The target is an acyl carrier protein from Eubacteriaceae, and the binder is a nanobody.

Target sequence: MDTFEKIKGIILDHLDVKEEDITLNADLMEDIGADSLDIAEIIMAIEEEFNIELNEEDIEKMKTIKDLVEYLEK

Starting nanobody: QVQLQESGGGLVQAGGSLRLSCAASGNSYRIVDQGWYRQAPGKEREFVASIALFGTTEYADSVKGRFTISRDNAKNTVYLQMNSLKPEDTAVYYCAVLVLDRGRRGTSETYWGQGTQVTVSS

In silico complex, binder last:
Amino acid sequence: MDTFEKIKGIILDHLDVKEEDITLNADLMEDIGADSLDIAEIIMAIEEEFNIELNEEDIEKMKTIKDLVEYLEK
Amino acid sequence: QVQLQESGGGLVQAGGSLRLSCAASGNSYRIVDQGWYRQAPGKEREFVASIALFGTTEYADSVKGRFTISRDNAKNTVYLQMNSLKPEDTAVYYCAVLVLDRGRRGTSETYWGQGTQVTVSS
Repeated sequence: MDTFEKIKGIILDHLDVKEEDITLNADLMEDIGADSLDIAEIIMAIEEEFNIELNEEDIEKMKTIKDLVEYLEK
Repeated sequence: QVQLQESGGGLVQAGGSLRLSCAASGNSYRIVDQGWYRQAPGKEREFVASIALFGTTEYADSVKGRFTISRDNAKNTVYLQMNSLKPEDTAVYYCAVLVLDRGRRGTSETYWGQGTQVTVSS
């Protein structure tokens, strides 16, 4: 399963949103409507799935799902 | 458990400045929101400022333009720069953090500091 599909699955598990709204260019707060708590929960789920730890400095630079995919694929 | 250590309070003349610091310690947490609240004698605790995970800041109307919240993620420390202080700003200032527990996924808690006194004399 590619990186984007894994992230989409995690978002669907944590938010009541339409799968069609989850796109690479979607802003997690502006377009999907996640609040800070939702985002923190999704980030922790992603850290678990990819066995990594994301620091707050890097998280502050990420606005879209594409930003996150690119970070994880580096 | 998260422990918060506030510092930087004191006595200052009106028009002066103070910088409050709140250092968070502990492990196995993701910080979600960090902020400052204050409580003057005989009043309820009120919101002052907050900074969210993505860096978005929010301020009470009474402090906009005078107070600035910031943080140093490397030190797990949040700051409140208070300029143009007024006697009305006199209060005990409390640091607060909302965290998610890394060991108990899906559990959130708010932790409060002990408070630091800020007194603004006319």

All structures and changes in binding described here come from computation, and none has been checked by experiment. Residues are numbered sequentially along each chain, not by an antibody scheme.

The nanobody sits on a largely helical surface, where a hydrophobic patch is bordered by glutamates. Its CDR1 places Arg30 and Val32 against target Ser36, Leu37, Ala40 and Met44. In CDR2, Leu53 and Phe54 cover target Met29, Ile39, Ala40 and Ile59, while Leu100 of CDR3 lies across target Leu37, Ala40, Glu41 and Met44. Binder arginines 30, 71, 102 and 105 form salt bridges with the glutamates.

Each mutant is made from, and compared with, the template: the best design so far, initially the starting nanobody.

Q: What happens with F54Y in CDR2 and L98Y in CDR3?

A: Computed binding goes up, and this mutant becomes the template. Phe54 lay against target Met29, Ile39 and Ile59. Tyr54 keeps the first two, adds Glu60, Met62 and Lys63, and hydrogen-bonds to the Met62 backbone. Binder Tyr98 grazes target Leu37, where Leu98 had no lasting contact. The broader footprint at 54 may help, but the two mutations cannot be credited separately.

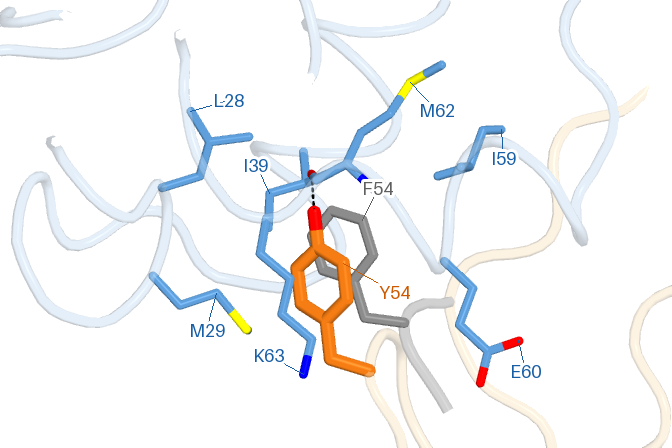
F54Y near target Met29, Ile39, Glu60 and Met62, with the old side chain gray, the new one orange and target residues blue. Only one of the repeated predictions is pictured each time, with dashes for its possible hydrogen bonds; the text counts only contacts that most of the models share.

Q: How does the template respond to R30Y, L53F and R102N, one in each CDR?

A: The mutant is far less likely to bind, by the model, and is dropped. Binder Arg30 and Arg102 supplied salt bridges, and Leu53 rested on target Ile39 and Ile59. The mutant cannot be placed reliably, so its contacts are unknown. Losing two positive charges while adding two rings may be too disruptive.

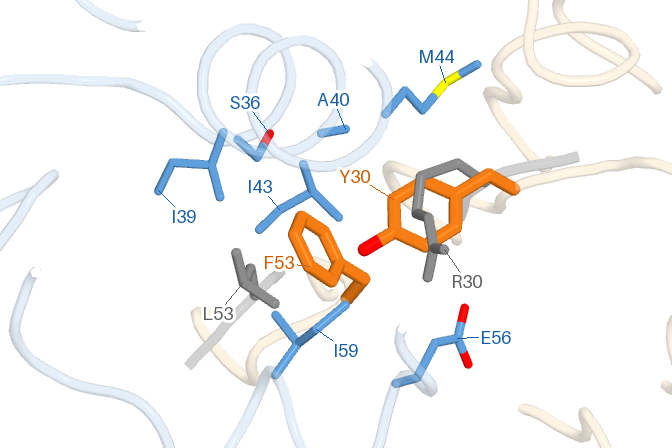
R30Y and L53F near target Ile39, Ala40, Met44 and Ile59.

Q: What do Y98T and R102S do in CDR3?

A: Computed binding goes down, so the template stays. Binder Arg102 lay along target Met44 and paired with Glu47, whereas the short, neutral serine only skims Met44. Thr98 also loses the faint contact with target Leu37. The missing salt bridge is a plausible cause, though it is not tested alone.

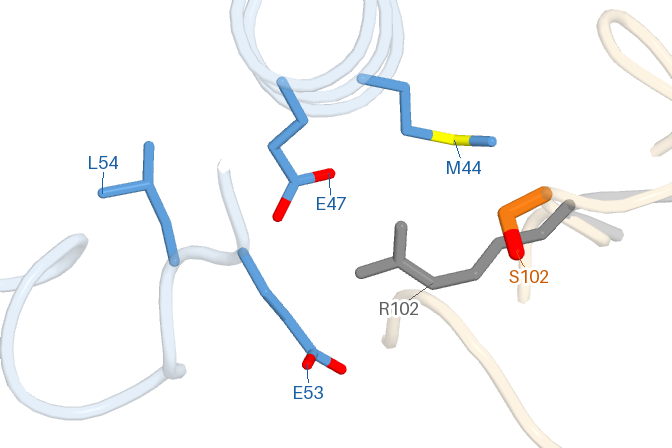
R102S near target Met44, Glu47 and Glu53.

Q: What about L53I and T56V in CDR2, with D101S in CDR3?

A: By the model, this mutant is more likely to bind, and all three mutations carry forward. Binder Ile53 retains leucine's contacts with target Ile39 and Ile59 and adds Ser36. Val56 just reaches target Met29, which Thr56 did not steadily touch. Ser101 grazes target Met44 as aspartate did. Slightly fuller packing, or one less negative charge near an acidic target, could be responsible.

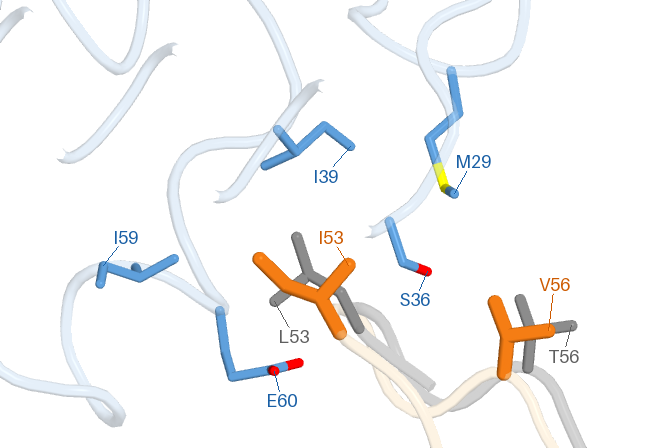
L53I and T56V near target Met29, Ser36, Ile39 and Ile59.

Q: What follows from G55S alone, in CDR2?

A: Computed binding rises, making this the new template. Gly55 hardly met target Glu60, but Ser55 hydrogen-bonds to it through both backbone and side chain. A small hydroxyl donor suits a carboxylate, and these bonds probably account for the gain.

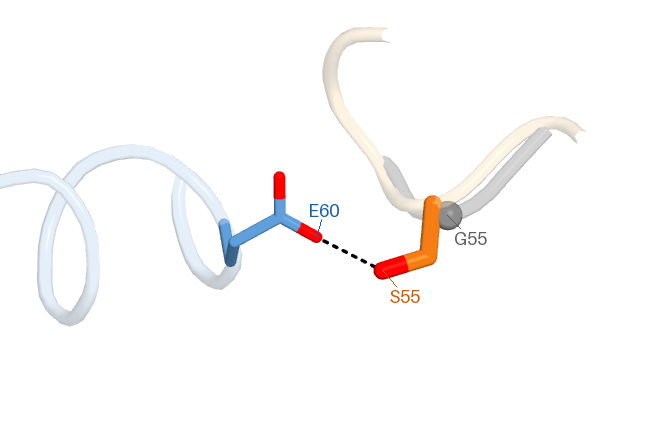
G55S beside target Glu60.

Q: How do R30V and V32H in CDR1 fare together with I53W in CDR2?

A: Computed binding falls sharply, and none is kept. Binder Val30 still touches target Ala40 and Met44 but lacks arginine's salt bridges. His32 keeps valine's contacts with target Ser36 and Leu37 and adds a backbone hydrogen bond to Ser36. Trp53 spreads from target Ile39 to Ser36, Glu56, Ile59 and Glu60, while binder Ser55 loses its side-chain bond to Glu60. The large indole may crowd CDR2, although any of the three could be at fault.

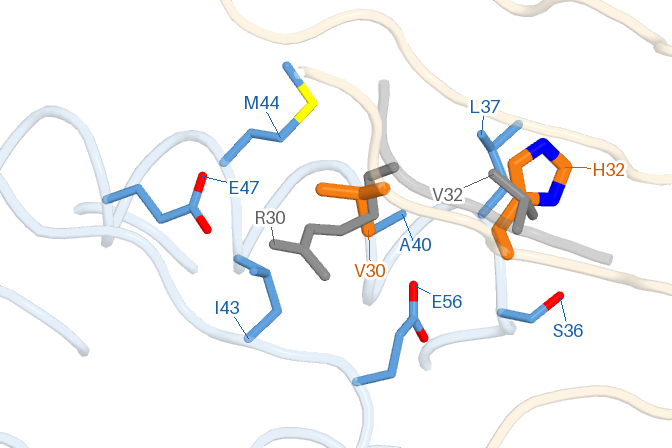
R30V and V32H near target Ser36, Leu37, Ala40 and Met44.

Q: What is the result of R30I and D33S in CDR1, with R105P in CDR3?

A: The model finds this mutant far more likely to bind, and it takes over as template. Binder Arg30 bridged to target Glu47 and Glu56 and hydrogen-bonded to the target's Leu54 backbone. Ile30 gives these up and nestles against target Ala40, Ile43 and Met44. Binder Ile31 now packs and forms a backbone hydrogen bond with target Glu56, and Arg102 reaches target Glu53.

Positions 33 and 105 make no lasting contact in either design, Arg105 having already lost its starting ones. A snug hydrophobic fit at 30 is an attractive explanation, but indirect effects of the other two remain possible.

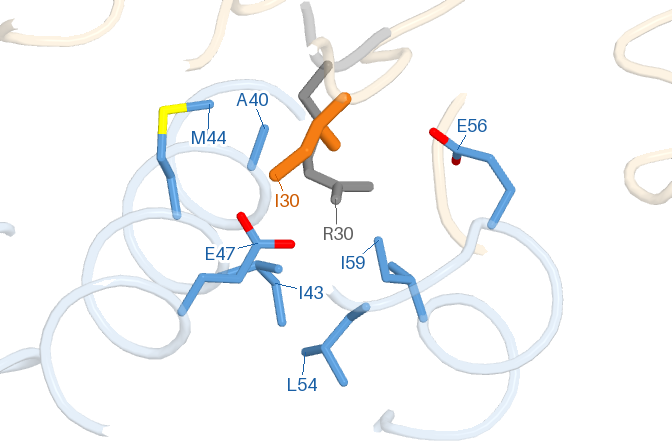
R30I near target Ala40, Ile43, Met44, Glu47 and Glu56.

Q: What does I30M do on its own?

A: It lowers computed binding, so Ile30 stays. Methionine touches the same target residues, Ala40, Ile43 and Met44, and the contacts offer no clear explanation. Isoleucine's stiffer, branched shape may fit better than a flexible chain.

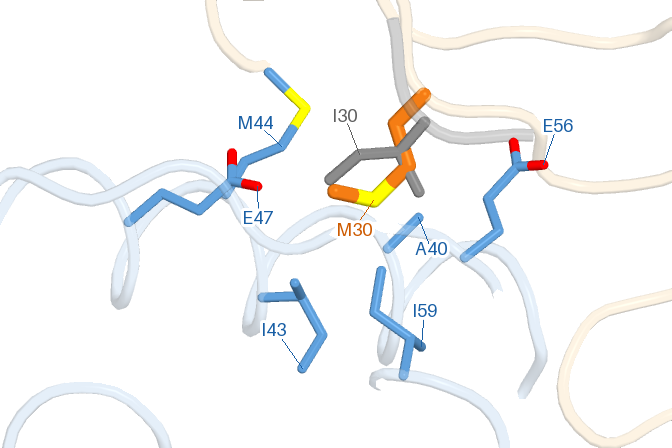
I30M near target Ala40, Ile43 and Met44.

Q: What comes of S55A and V56L in CDR2, plus L100Y in CDR3?

A: The mutant is less likely to bind, by the model, and is set aside. Binder Ala55 keeps the backbone bond to target Glu60 but has no hydroxyl for the second bond. Leu56 rests on target Met29 as valine did. Tyr100 adds target Leu37 to leucine's Ala40, Glu41 and Met44. Blaming the lost hydroxyl fits the G55S result, though the larger side chains may also cost something.

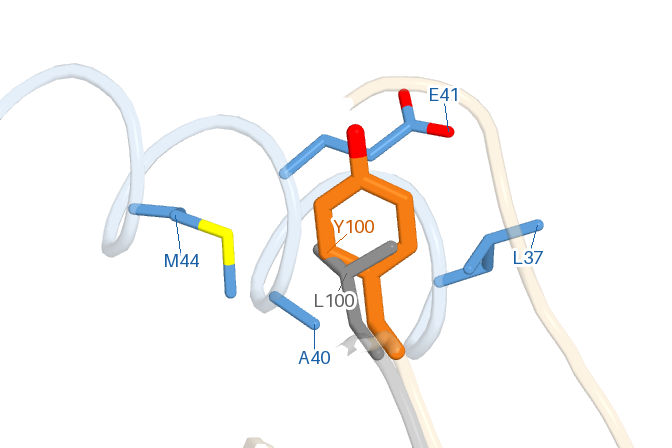
L100Y near target Leu37, Ala40, Glu41 and Met44.

Q: How does I31H in CDR1 compare?

A: Computed binding is about the same, and the template stands. Histidine loses isoleucine's packing against target Glu56 but preserves the backbone hydrogen bond, suggesting that the side chain here matters little.

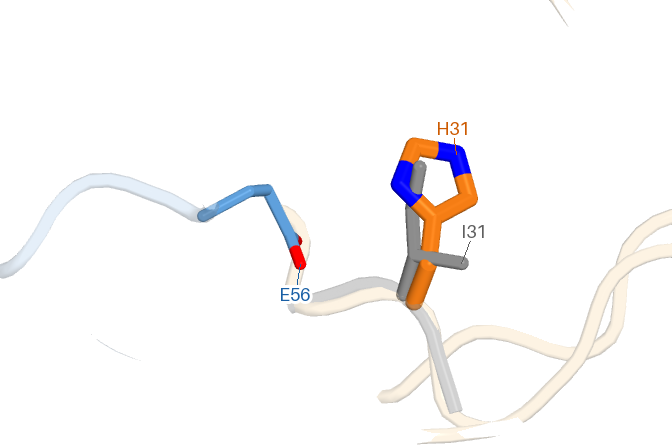
I31H beside target Glu56.

Q: What happens with V99I and E109T in CDR3?

A: Computed binding holds steady, and neither is adopted. Both positions lack lasting target contact before and after. Binder Arg104 gains a salt bridge to target Glu48, without evident benefit.

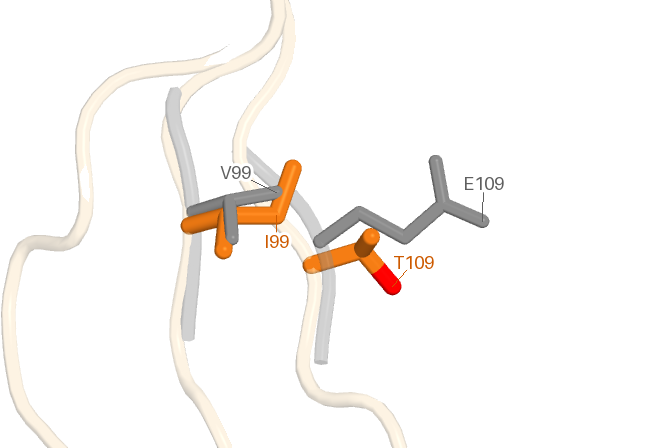
V99I and E109T, with no target residue close enough to draw.

Q: And Y29F in CDR1 with G103V in CDR3?

A: The model sees little difference, so the template is retained. Binder Phe29 skims target Glu56 as tyrosine did, and Val103 loses glycine's slight touch on target Glu48. Both positions appear peripheral.

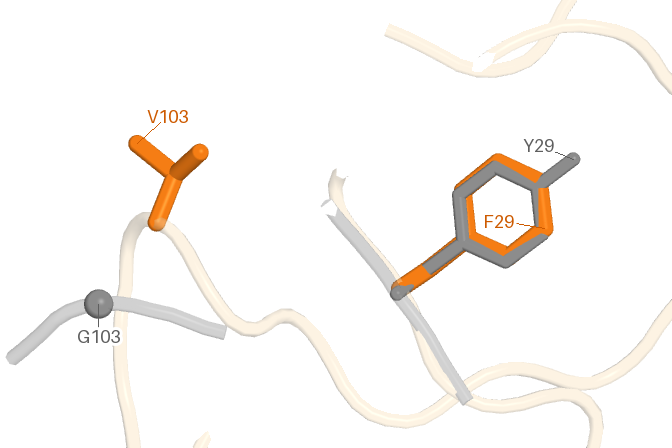
Y29F and G103V, with no target residue near enough to show.

Q: What if I30R alone restores the starting residue?

A: Computed binding goes down, and Ile30 remains. Arginine recovers its salt bridges to target Glu47 and Glu56 and its bond to the Leu54 backbone, but leaves Ile43. Binder Ile31 also loses its hold on target Glu56. This isolates a preference for isoleucine, perhaps because close packing outweighs salt bridges that must compete with water.

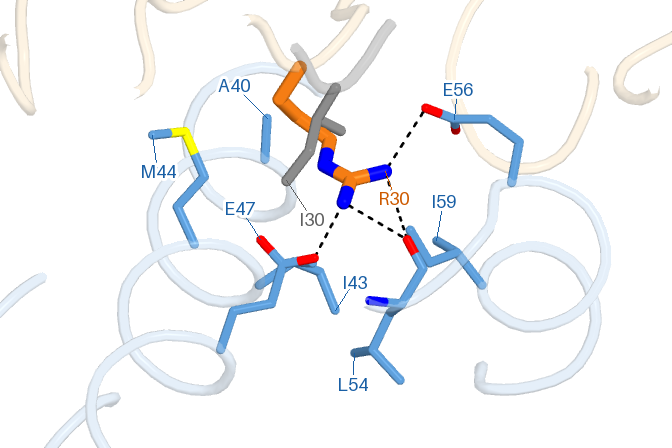
I30R near target Ile43, Glu47, Leu54 and Glu56.

Q: What is the effect of Y54F in CDR2, with S101D and G103L in CDR3?

A: The mutant is about as likely to bind, by the model, and is not taken up. Binder Phe54 keeps all of tyrosine's packing but loses the hydrogen bond to the target's Met62 backbone. Asp101 still grazes target Met44, and Leu103 no longer brushes Glu48. Unless effects cancel, the ring at 54 matters more than its hydroxyl, and the charge at 101 matters little.

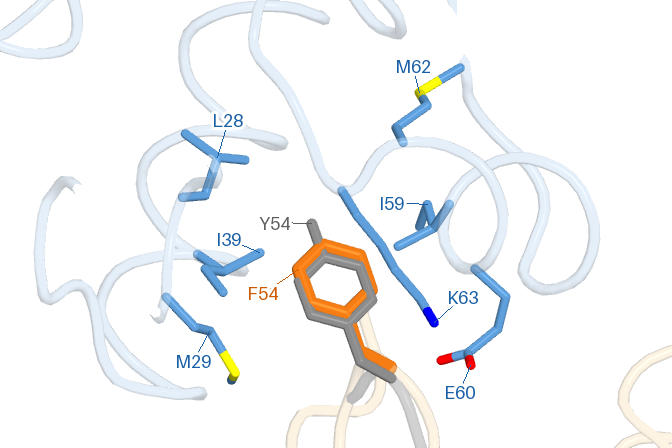
Y54F near target Met29, Ile39, Glu60, Met62 and Lys63.

Q: What do T107V and S108T do in CDR3?

A: They leave computed binding roughly unchanged and are not kept. Binder position 107 stays clear of the target, and 108 just touches target Leu37 with either side chain. Binder Arg102 slips off target Met44 at no apparent net cost.

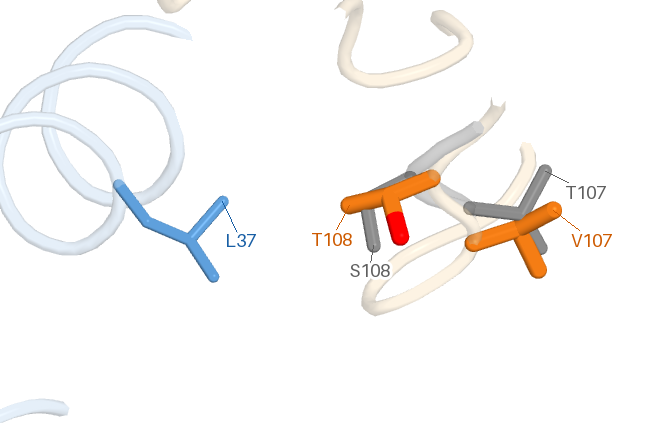
S108T and T107V, with target Leu37.

Q: How does the combination of I30M, Y54W and S101R, one per CDR, perform?

A: Computed binding drops steeply, and the template stays. Binder Met30 keeps isoleucine's partners, and Arg101, like serine, only grazes target Met44. Trp54 adds target Leu28 and Ile59 to tyrosine's contacts, including a hydrogen bond to the Ile59 backbone, but binder Ile31 loses target Glu56. I30M was already unfavorable alone. The deeper fall may reflect the bulky indole shifting the fit, or an effect of Arg101.

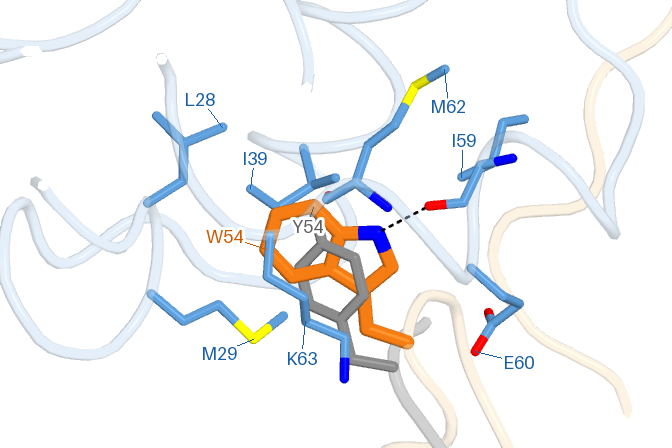
Y54W near target Leu28, Met29, Ile39, Ile59 and Met62.

Q: What results from I30L in CDR1, with Y98L and R102G in CDR3?

A: Binding is much less likely, by the model, and the mutant is discarded. Binder Leu30 keeps target Ala40 and Ile43 but loses Met44, and Leu98 no longer reaches target Leu37. Gly102 forfeits arginine's salt bridges to target Glu47 and Glu53 and its bond to the Leu54 backbone. That loss looks the most serious, though the causes are not separated.

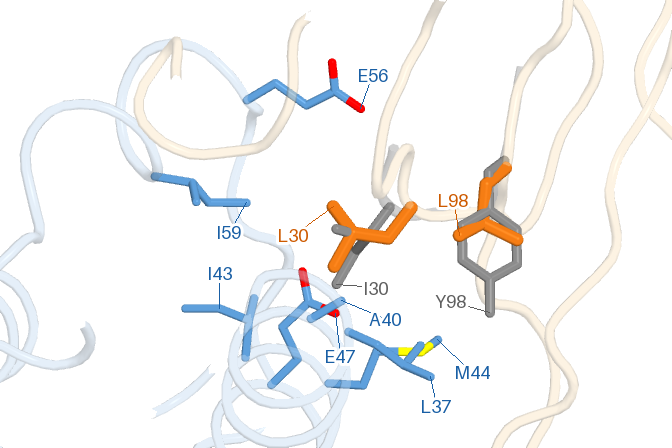
I30L and Y98L near target Leu37, Ala40, Ile43 and Met44.

The best design overall carries R30I, D33S, L53I, F54Y, G55S, T56V, L98Y, D101S and R105P. Its computed binding is far above that of the starting nanobody, and its interface is modelled with confidence.

Final nanobody: QVQLQESGGGLVQAGGSLRLSCAASGNSYIIVSQGWYRQAPGKEREFVASIAIYSVTEYADSVKGRFTISRDNAKNTVYLQMNSLKPEDTAVYYCAVYVLSRGRPGTSETYWGQGTQVTVSS

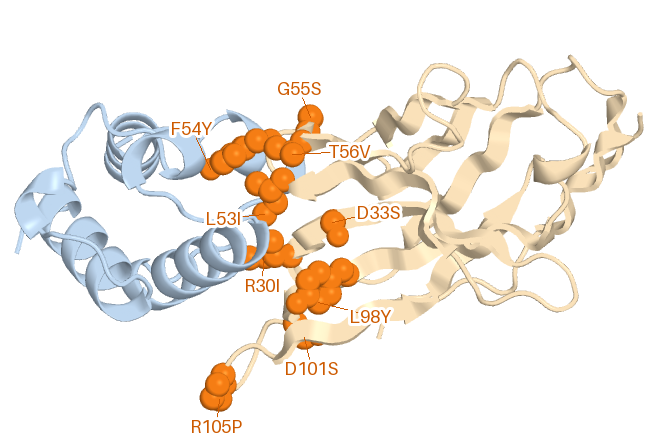
The final complex, with the target pale blue, the binder pale orange and side chains that differ from the start as orange spheres.

For this target, the predictions favor moderately sized hydrophobic side chains on the helical patch. At binder position 30, facing target Ala40, Ile43 and Met44, isoleucine is preferred to methionine or arginine. Binder Val32, Ile53, Val56 and Leu100 extend the packing, and tyrosine or phenylalanine at 54 lies between target Met29, Ile39 and Met62.

Around the acidic rim, the predictions favor binder Ser55 as a hydrogen-bond donor to target Glu60. The best design also pairs Arg71 with Glu60, Arg102 with target Glu47 and Glu53, and the backbone of position 31 with target Glu56.

They argue against replacing Arg102 or putting large rings at 53 or tryptophan at 54, although these were tried only alongside other mutations. Changes on the fringe do little, and extra contacts or salt bridges do not by themselves raise computed binding.